A minibinder against Deinococcus orotate phosphoribosyltransferase

The surface covered by this binder was formed by two helices of Deinococcus orotate phosphoribosyltransferase, a short stretch of strand and the neighbouring loops. Nobody measured binding here; every structure and effect came from a prediction model.

The target sequence was: MPDQFRTAIADVLPSAEAVHERLAVLSNRDRLNVAEFFSGALPDVDVLIATPGAEALSHDLGALRGIPSVKVTSLAGHWTLVGSALHHPGDIRAARGPVRAAVISLELLAGQAEVAATVLATRRDWDVVAVAAAIERTDAAGHVHLSLLGVPVLTPVMLAGTPRGLVFERRIPHSA

The starting binder, 69 residues long, was: MSDENKELIKDLRKLLKKAKKRAKNKKVLKDFMEFLKELMKFLSEDFKDFFSSDFFKEFFELFEEFEDD

Backbone model:
Amino acid sequence: MPDQFRTAIADVLPSAEAVHERLAVLSNRDRLNVAEFFSGALPDVDVLIATPGAEALSHDLGALRGIPSVKVTSLAGHWTLVGSALHHPGDIRAARGPVRAAVISLELLAGQAEVAATVLATRRDWDVVAVAAAIERTDAAGHVHLSLLGVPVLTPVMLAGTPRGLVFERRIPHSA
Amino acid sequence: MSDENKELIKDLRKLLKKAKKRAKNKKVLKDFMEFLKELMKFLSEDFKDFFSSDFFKEFFELFEEFEDD
């Protein structure tokens, strides 16, 4: 478990606004704490796809795993994959089968960016084998959306919405 | 319809087939298809021509495939 990151989130609960602010200016120490957790827990992948805001986290994870990181970004109102590795044929390599990708996210809500990344990866014949999210909101549909696509979610911190704000969630089986 | 939109439909069809197999009920799948409909606005560079195109008809046909269960 990324204990430093989890403590940093606990310190600002139950305020959803404060959680979002903490994620936007996540310290290098807390970010590396999450990246090390993902490095130990993710299956083997050939490329990382950062969603908006997760670029630094994905870069740190890529450095730990020795693999490139690309990103999904909105350009002129449309999601597109961007990254220098997309233009250099040898930078993204799979030893066997299709390129395997993990999508890296700060907070999984409805999953718009994460599903967009999965669609864009599918167009390249990449296999998205996981979404790794620093936080999952259990009161939002993102986990269900990804489960319907057969994409597992790896997250160290699950938060639930209550009338009084966000609280840590006990693990609930997700079924699509 | 552009070649890029044709590839997008092909890839969405693959993903919708997976979702149909995995959905525990009709409501879950329907909610996911509405989510994808909104997401499509941000995935296609030619989206504003989309509503009068064969792409919209294909997407609607995928939705009706579920309704015929």
């Amino acid at each position: 478990m990324p204990d430093q990151f989890r403590t940093a989130i606990a310190d600002v609960l139950p305020s959803a606004e404060a959680v979002h602010e903490r994620l936007a200016v996540l310290s290098n120490r807390d970010r590396l704490n999450v990246a090390e957790f993902f490095s130990g827990a993710l299956p083997d992948v050939d490329v990382l796809i950062a969603t908006p805001g997760a670029e630094a986290l994905s870069h740190d994870l890529g450095a730990l795993r020795g693999i490139p990181s690309v990103k999904v970004t909105s350009l002129a109102g449309h999601w597109t994959l961007v990254g220098s590795a997309l233009h250099h044929p040898g930078d993204i390599r799979a030893a066997r089968g299709p390129v395997r990708a993990a999508v890296i996210s700060l907070e999984l809500l409805a999953g718009q960016a994460e599903v967009a990344a999965t669609v864009l990866a599918t167009r390249r014949d990449w296999d998205v084998v996981a979404v790794a999210a620093a936080i999952e909101r259990t009161d939002a549909a993102g986990h269900v959306h990804l489960s319907l696509l057969g994409v597992p979610v790896l997250t160290p911190v699950m938060l639930a919405g209550t009338p009084r704000g966000l609280v840590f969630e006990r693990r609930i089986p997700h079924s699509a | 319809m552009s070649d890029e939109n044709k590839e997008l439909i092909k890839d969405l069809r693959k993903l919708l087939k997976k979702a149909k197999k995995r959905a525990k009920n009709k409501k879950v799948l329907k909610d996911f298809m509405e989510f994808l409909k909104e997401l499509m606005k941000f995935l296609s560079e030619d989206f504003k021509d989309f509503f009068s195109s064969d792409f919209f008809k294909e997407f609607f046909e995928l939705f009706e495939e579920f309704e015929d269960d």

The binder's first helix lay along the target's Val119, Thr122, Arg123, Leu148 and Leu149. Its second ran from Leu148 past His145 and Val115 to the strand at His78 and Trp79. Each mutant was compared with the template, the best design so far. All mutations were in the binder, and residues numbered above 69 belong to the target.

The mutant p.Leu15Met + p.Leu39Lys + p.Phe42Asp was predicted to grip less firmly than the template. Met15, in the first helix, added the target's Thr122. In the second, Lys39 lost Val115 and Ala116, and Asp42 lost the backbone hydrogen bond to Trp79. Placing charges against greasy surface probably outweighed any gain.

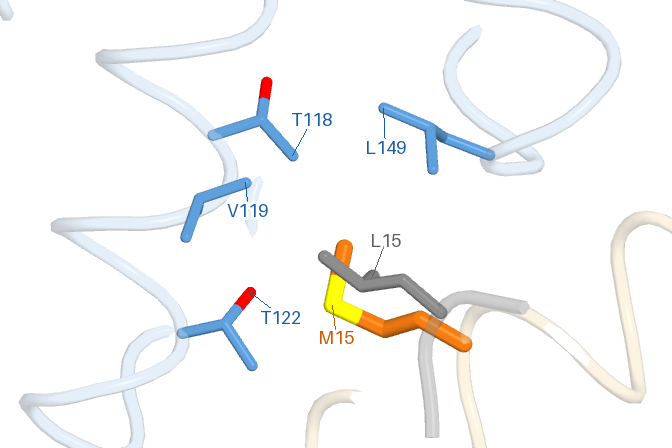
The site of p.Leu15Met with target Thr118, Val119, Thr122 and Leu149, showing the old side chain in gray, the new in orange and target residues in blue. Here and below, any dashes link polar atoms that lie close in one sampled model; the text follows the consensus of the predictions, so the two can differ.

My guess from the model was that p.Leu15Phe + p.Phe42Gly strengthened binding. Phe15 kept the leucine's partners, target Val119 and Leu149, and added Thr118 and Thr122. Gly42 gave up a ring against Trp79 but preserved the backbone bond. Broader coverage at 15 plausibly helped, though neither mutation was tried alone. This became the template.

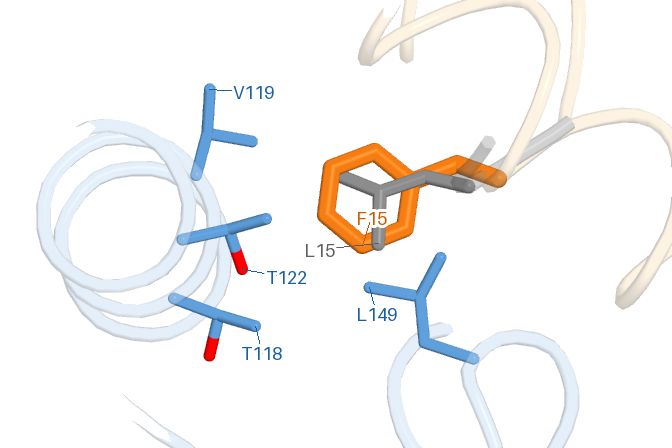
The site of p.Leu15Phe with target Thr118, Val119, Thr122 and Leu149.

The predicted interface for p.Ala19Ile + p.Arg22Thr was far worse than the template's. Late in the first helix, Ala19 had made a backbone bond to target Leu148, while Arg22 lay against Leu148 and Gly150. The mutant could not be placed reliably, so crowding by isoleucine remained only a conjecture.

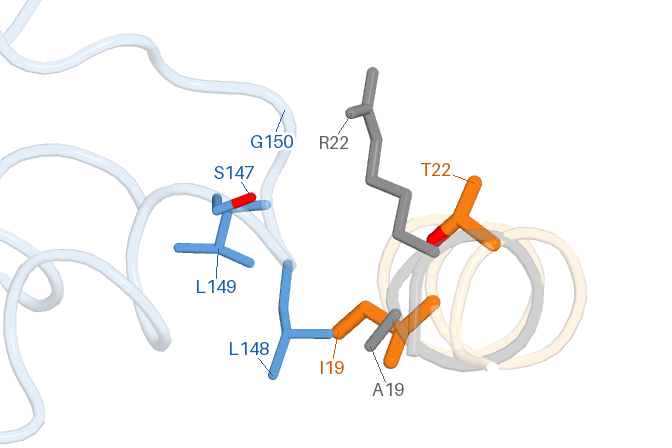
The sites of p.Ala19Ile and p.Arg22Thr with target Ser147 through Gly150.

For p.Glu4Gln + p.Leu8Lys + p.Lys41Arg, the model returned greatly impaired binding. Early in the first helix, Gln4 lost the glutamate's faint contact with target Arg123, and Lys8 settled against that arginine. Arg41, in the second helix, only grazed His78, as lysine had. Extra positive charge near Arg123 may have been the trouble.

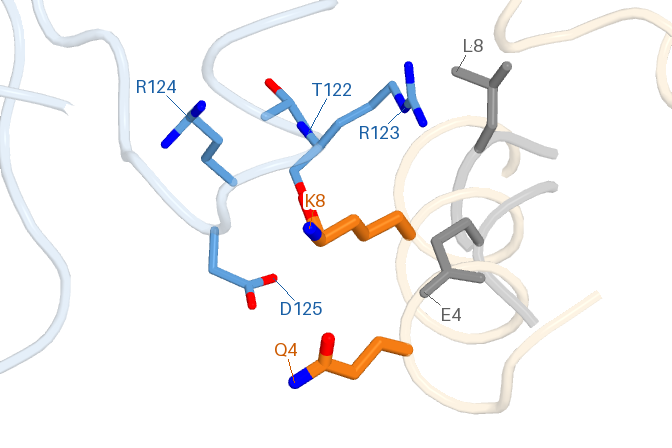
The sites of p.Glu4Gln and p.Leu8Lys with target Thr122 through Asp125, the old binder laid onto the new pose.

Alone, p.Glu4Asp yielded a binder predicted to hold about as firmly as the template. The shorter acid kept the charge and still just brushed target Arg123, suggesting that length mattered little. The template stayed.

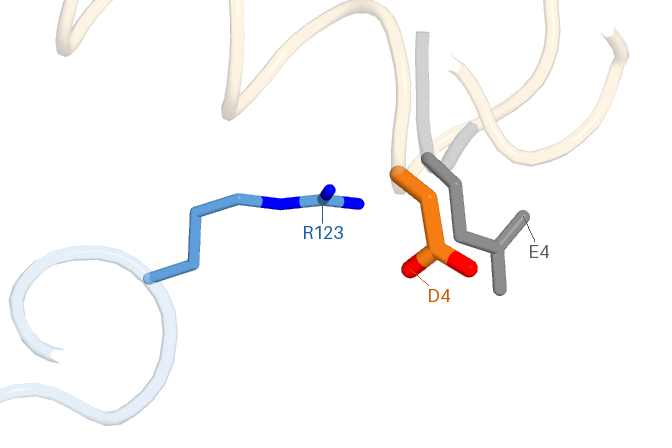
The site of p.Glu4Asp with target Arg123.

The model suggested that p.Phe32Leu + p.Phe35Ser weakened binding severely. In the second helix, Leu32 retained target His145, Leu148 and Leu149. Phe35 had covered Ala110, Gly111, Gln112, Val115 and His145, whereas serine held none of them, and the binder shifted. Losing that broad ring was the likelier cause.

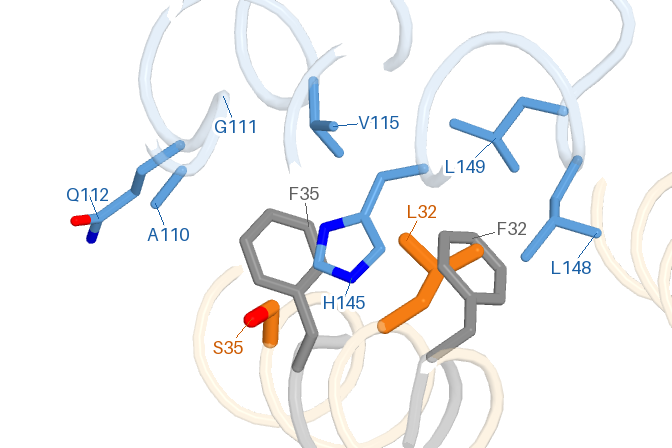
The sites of p.Phe32Leu and p.Phe35Ser with target Ala110, Gly111, Gln112, Val115, His145, Leu148 and Leu149.

With p.Glu4Gln + p.Arg22Gln, the computed interface was far poorer than the template's. Position 4 remained marginal at target Arg123, but Gln22 merely skimmed Leu148 and Gly150, where arginine had rested. Both mutations also removed a charge, and their effects could not be separated.

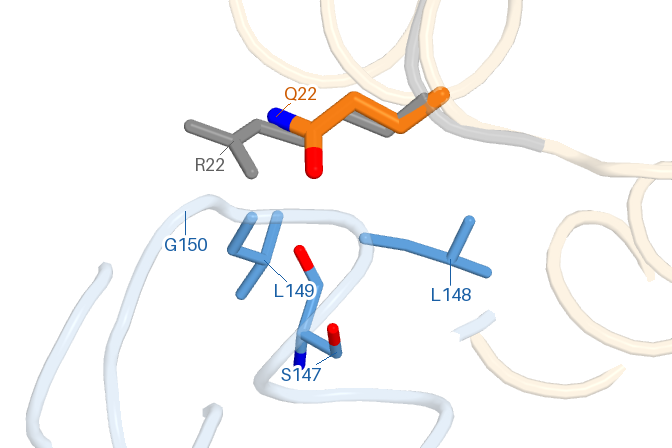
The site of p.Arg22Gln with target Ser147 through Gly150.

The prediction for p.Arg22Tyr + p.Leu39Val was impaired binding. Tyr22 preserved the arginine's contacts with target Leu148 and Gly150, while Val39 lost Val115. Valine is shorter than leucine and less comfortable in a helix, and either property could have contributed.

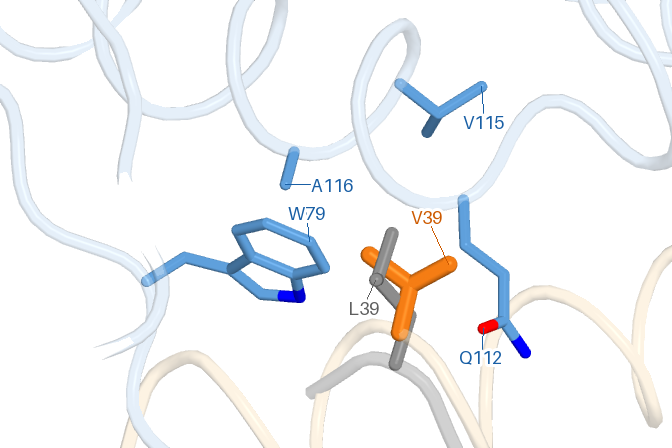
The site of p.Leu39Val with target Trp79, Gln112, Val115 and Ala116.

The single mutation p.Met40Leu gave a weaker modelled grip than the template's. Neither side chain at this second-helix position had a lasting contact with the target, and new contacts even appeared elsewhere. The contacts did not explain the loss.

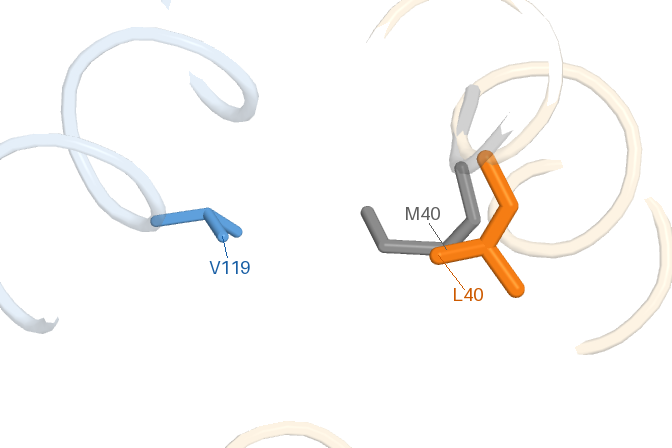
The site of p.Met40Leu with target Val119.

My reading of the prediction was that p.Asp11Leu strengthened binding. In the template's first helix, aspartate had only grazed target Thr122 and Arg123; leucine rested against Val119 and Thr122. It probably extended the hydrophobic patch beside the binder's Phe15, although Ala19 lost its backbone bond. This became the template.

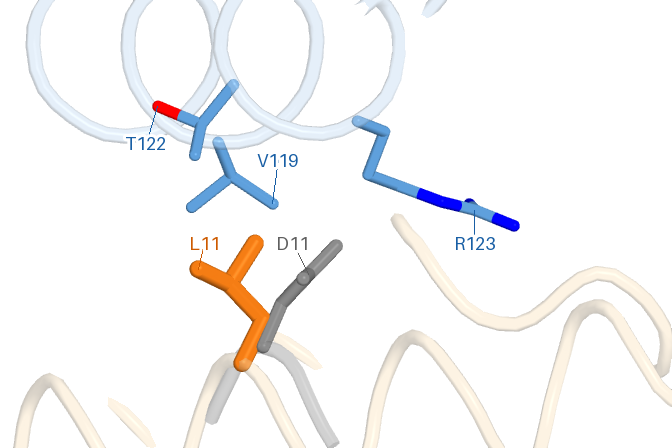
The site of p.Asp11Leu with target Val119, Thr122 and Arg123.

The modelled interface for p.Glu45Asp + p.Phe51Leu roughly equalled the template's. In the loop after the second helix, Asp45 lost the glutamate's salt bridge to target Arg123, while position 51, in the third helix, stayed off the interface. The bridge seemed dispensable, and the template stayed.

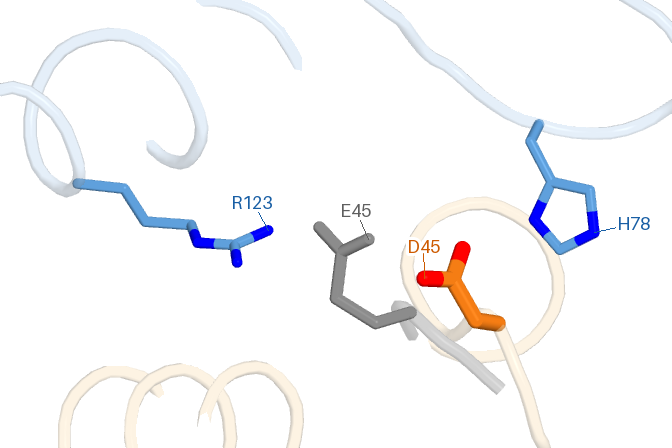
The site of p.Glu45Asp with target His78 and Arg123.

For p.Lys17Arg + p.Glu34Lys + p.Ser44Ile, the model returned essentially unaltered binding. Helical positions 17 and 34 had no stable target contact before or after. In the loop, Ile44 made a backbone bond to target His78, which serine had only brushed. With no net gain, the template stayed.

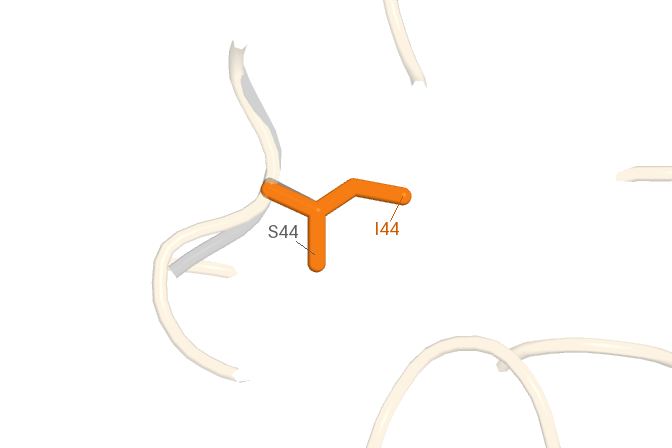
The site of p.Ser44Ile, with no target residue close enough to draw.

The second-helix mutant p.Phe35Asn + p.Leu39Ile + p.Leu43Tyr was predicted to hold far less firmly than the template. Asn35 hydrogen-bonded to target Ala110 and His145 but abandoned Val115, and Ile39 lost Trp79. Tyr43 left the leucine's site among Trp79, Ala116, Val119 and Leu120 for His78. Polar bonds apparently could not replace so much hydrophobic contact.

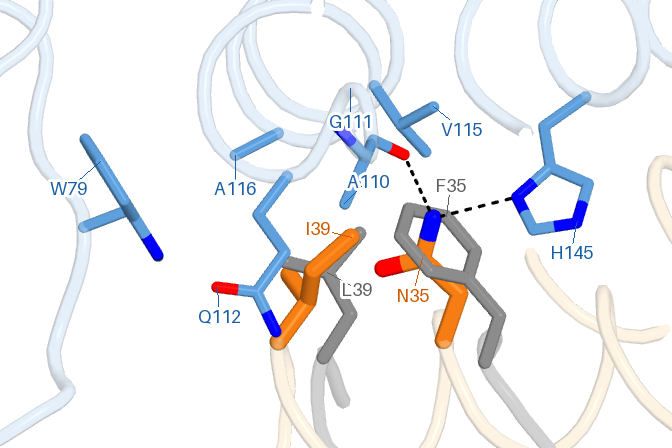
The sites of p.Phe35Asn and p.Leu39Ile with target Trp79, Ala110, Gln112, Val115, Ala116 and His145.

I took from the model that p.Lys18Gly + p.Phe47Gly left binding about unchanged. The first helix lost Lys18's packing and hydrogen bond with target Leu149, and the third lost Phe47's contact with His78. Renewed contacts from the binder's Ala19 and Arg22 to Leu148 may have compensated. The template stayed.

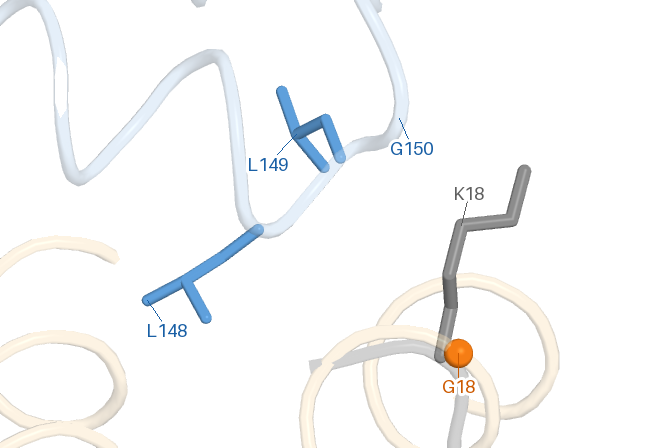
The site of p.Lys18Gly with target Leu148, Leu149 and Gly150.

The predicted interface for p.Phe15Ser was far worse than the template's. The ring had spanned target Val119 and Leu149, while serine scarcely reached Leu148 and Leu149, and the binder's Leu11 also lost Val119. This isolated mutation argued that position 15 needed hydrophobic bulk.

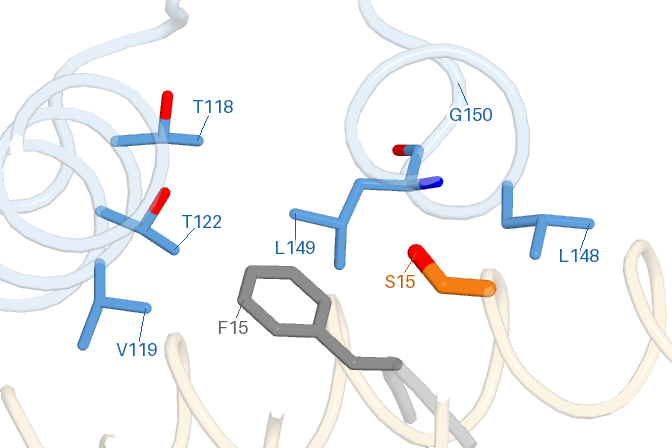
The site of p.Phe15Ser with target Thr118, Val119, Thr122, Leu148 and Leu149.

The computed result for p.Lys18Trp + p.Phe35Trp + p.Leu39Val was sharply impaired binding. Trp18 kept touching target Leu149 but lost the hydrogen bond, Trp35 lost Ala110, and Val39 lost Trp79 and Val115. A larger ring may have fitted poorly at 35, but Val39 had already featured in a weaker mutant.

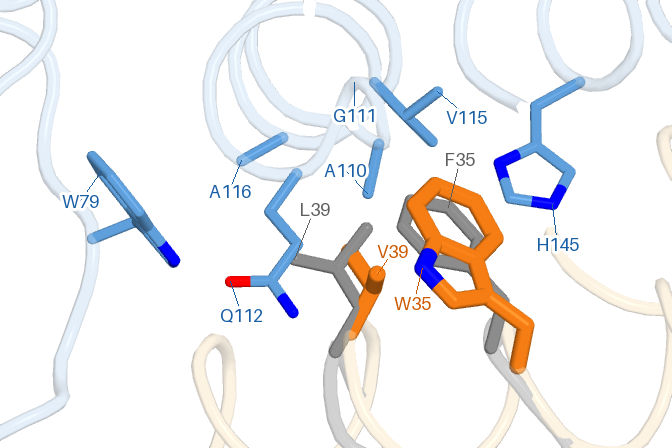
The sites of p.Phe35Trp and p.Leu39Val with target Trp79, Ala110, Gln112, Val115, Ala116 and His145.

The mutant p.Leu43Phe + p.Ser44Ile + p.Phe47Met was predicted to grip more firmly than the template. Phe43 kept the leucine's partners, target Trp79, Ala116, Val119 and Leu120, perhaps filling the site better without tyrosine's hydroxyl. Met47 let go of His78, while the backbones of Ile44 and Glu45 bonded to it. Since Ile44 had appeared in a neutral mutant, I suspected Phe43, though it was never isolated. This became the template.

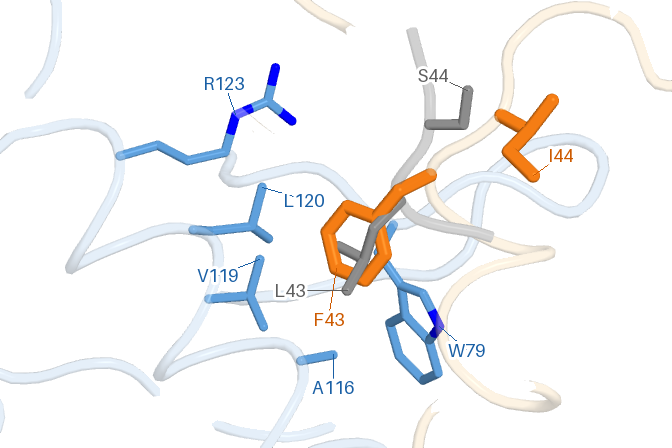
The sites of p.Leu43Phe and p.Ser44Ile with target Trp79, Ala116, Val119, Leu120 and Arg123.

That design was the best overall, with a confidently modelled interface and far better predicted binding than the start. It carried p.Asp11Leu + p.Leu15Phe + p.Phe42Gly + p.Leu43Phe + p.Ser44Ile + p.Phe47Met.

Its sequence was: MSDENKELIKLLRKFLKKAKKRAKNKKVLKDFMEFLKELMKGFIEDMKDFFSSDFFKEFFELFEEFEDD

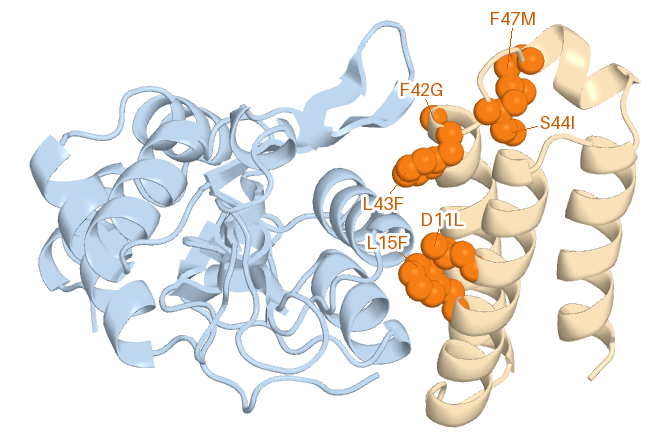
The final complex, with the target pale blue, the binder pale orange and side chains that differ from the start as orange spheres.

What the predictions favored against this target was continuous hydrophobic cover. On the binder's first helix, that meant leucine at 11 and phenylalanine at 15, over target Val119, Thr122 and Leu149. On the second, it meant Phe32 against Leu148, Phe35 and Leu39 around Val115, and phenylalanine at 43 between Trp79 and Leu120. Backbone bonds secured the edges, from binder positions 42, 44 and 45 to target His78 and Trp79, and from Ala19 to Leu148, beside the binder's Arg22.

The clearest thing to avoid was a small polar residue at 15. On evidence from combined mutations, the predictions also disfavored replacing Arg22, Phe35 or Leu39, putting tyrosine at 43, and adding positive charge near target Arg123. Even Met40, with no lasting target contact, was better left as methionine than changed to leucine.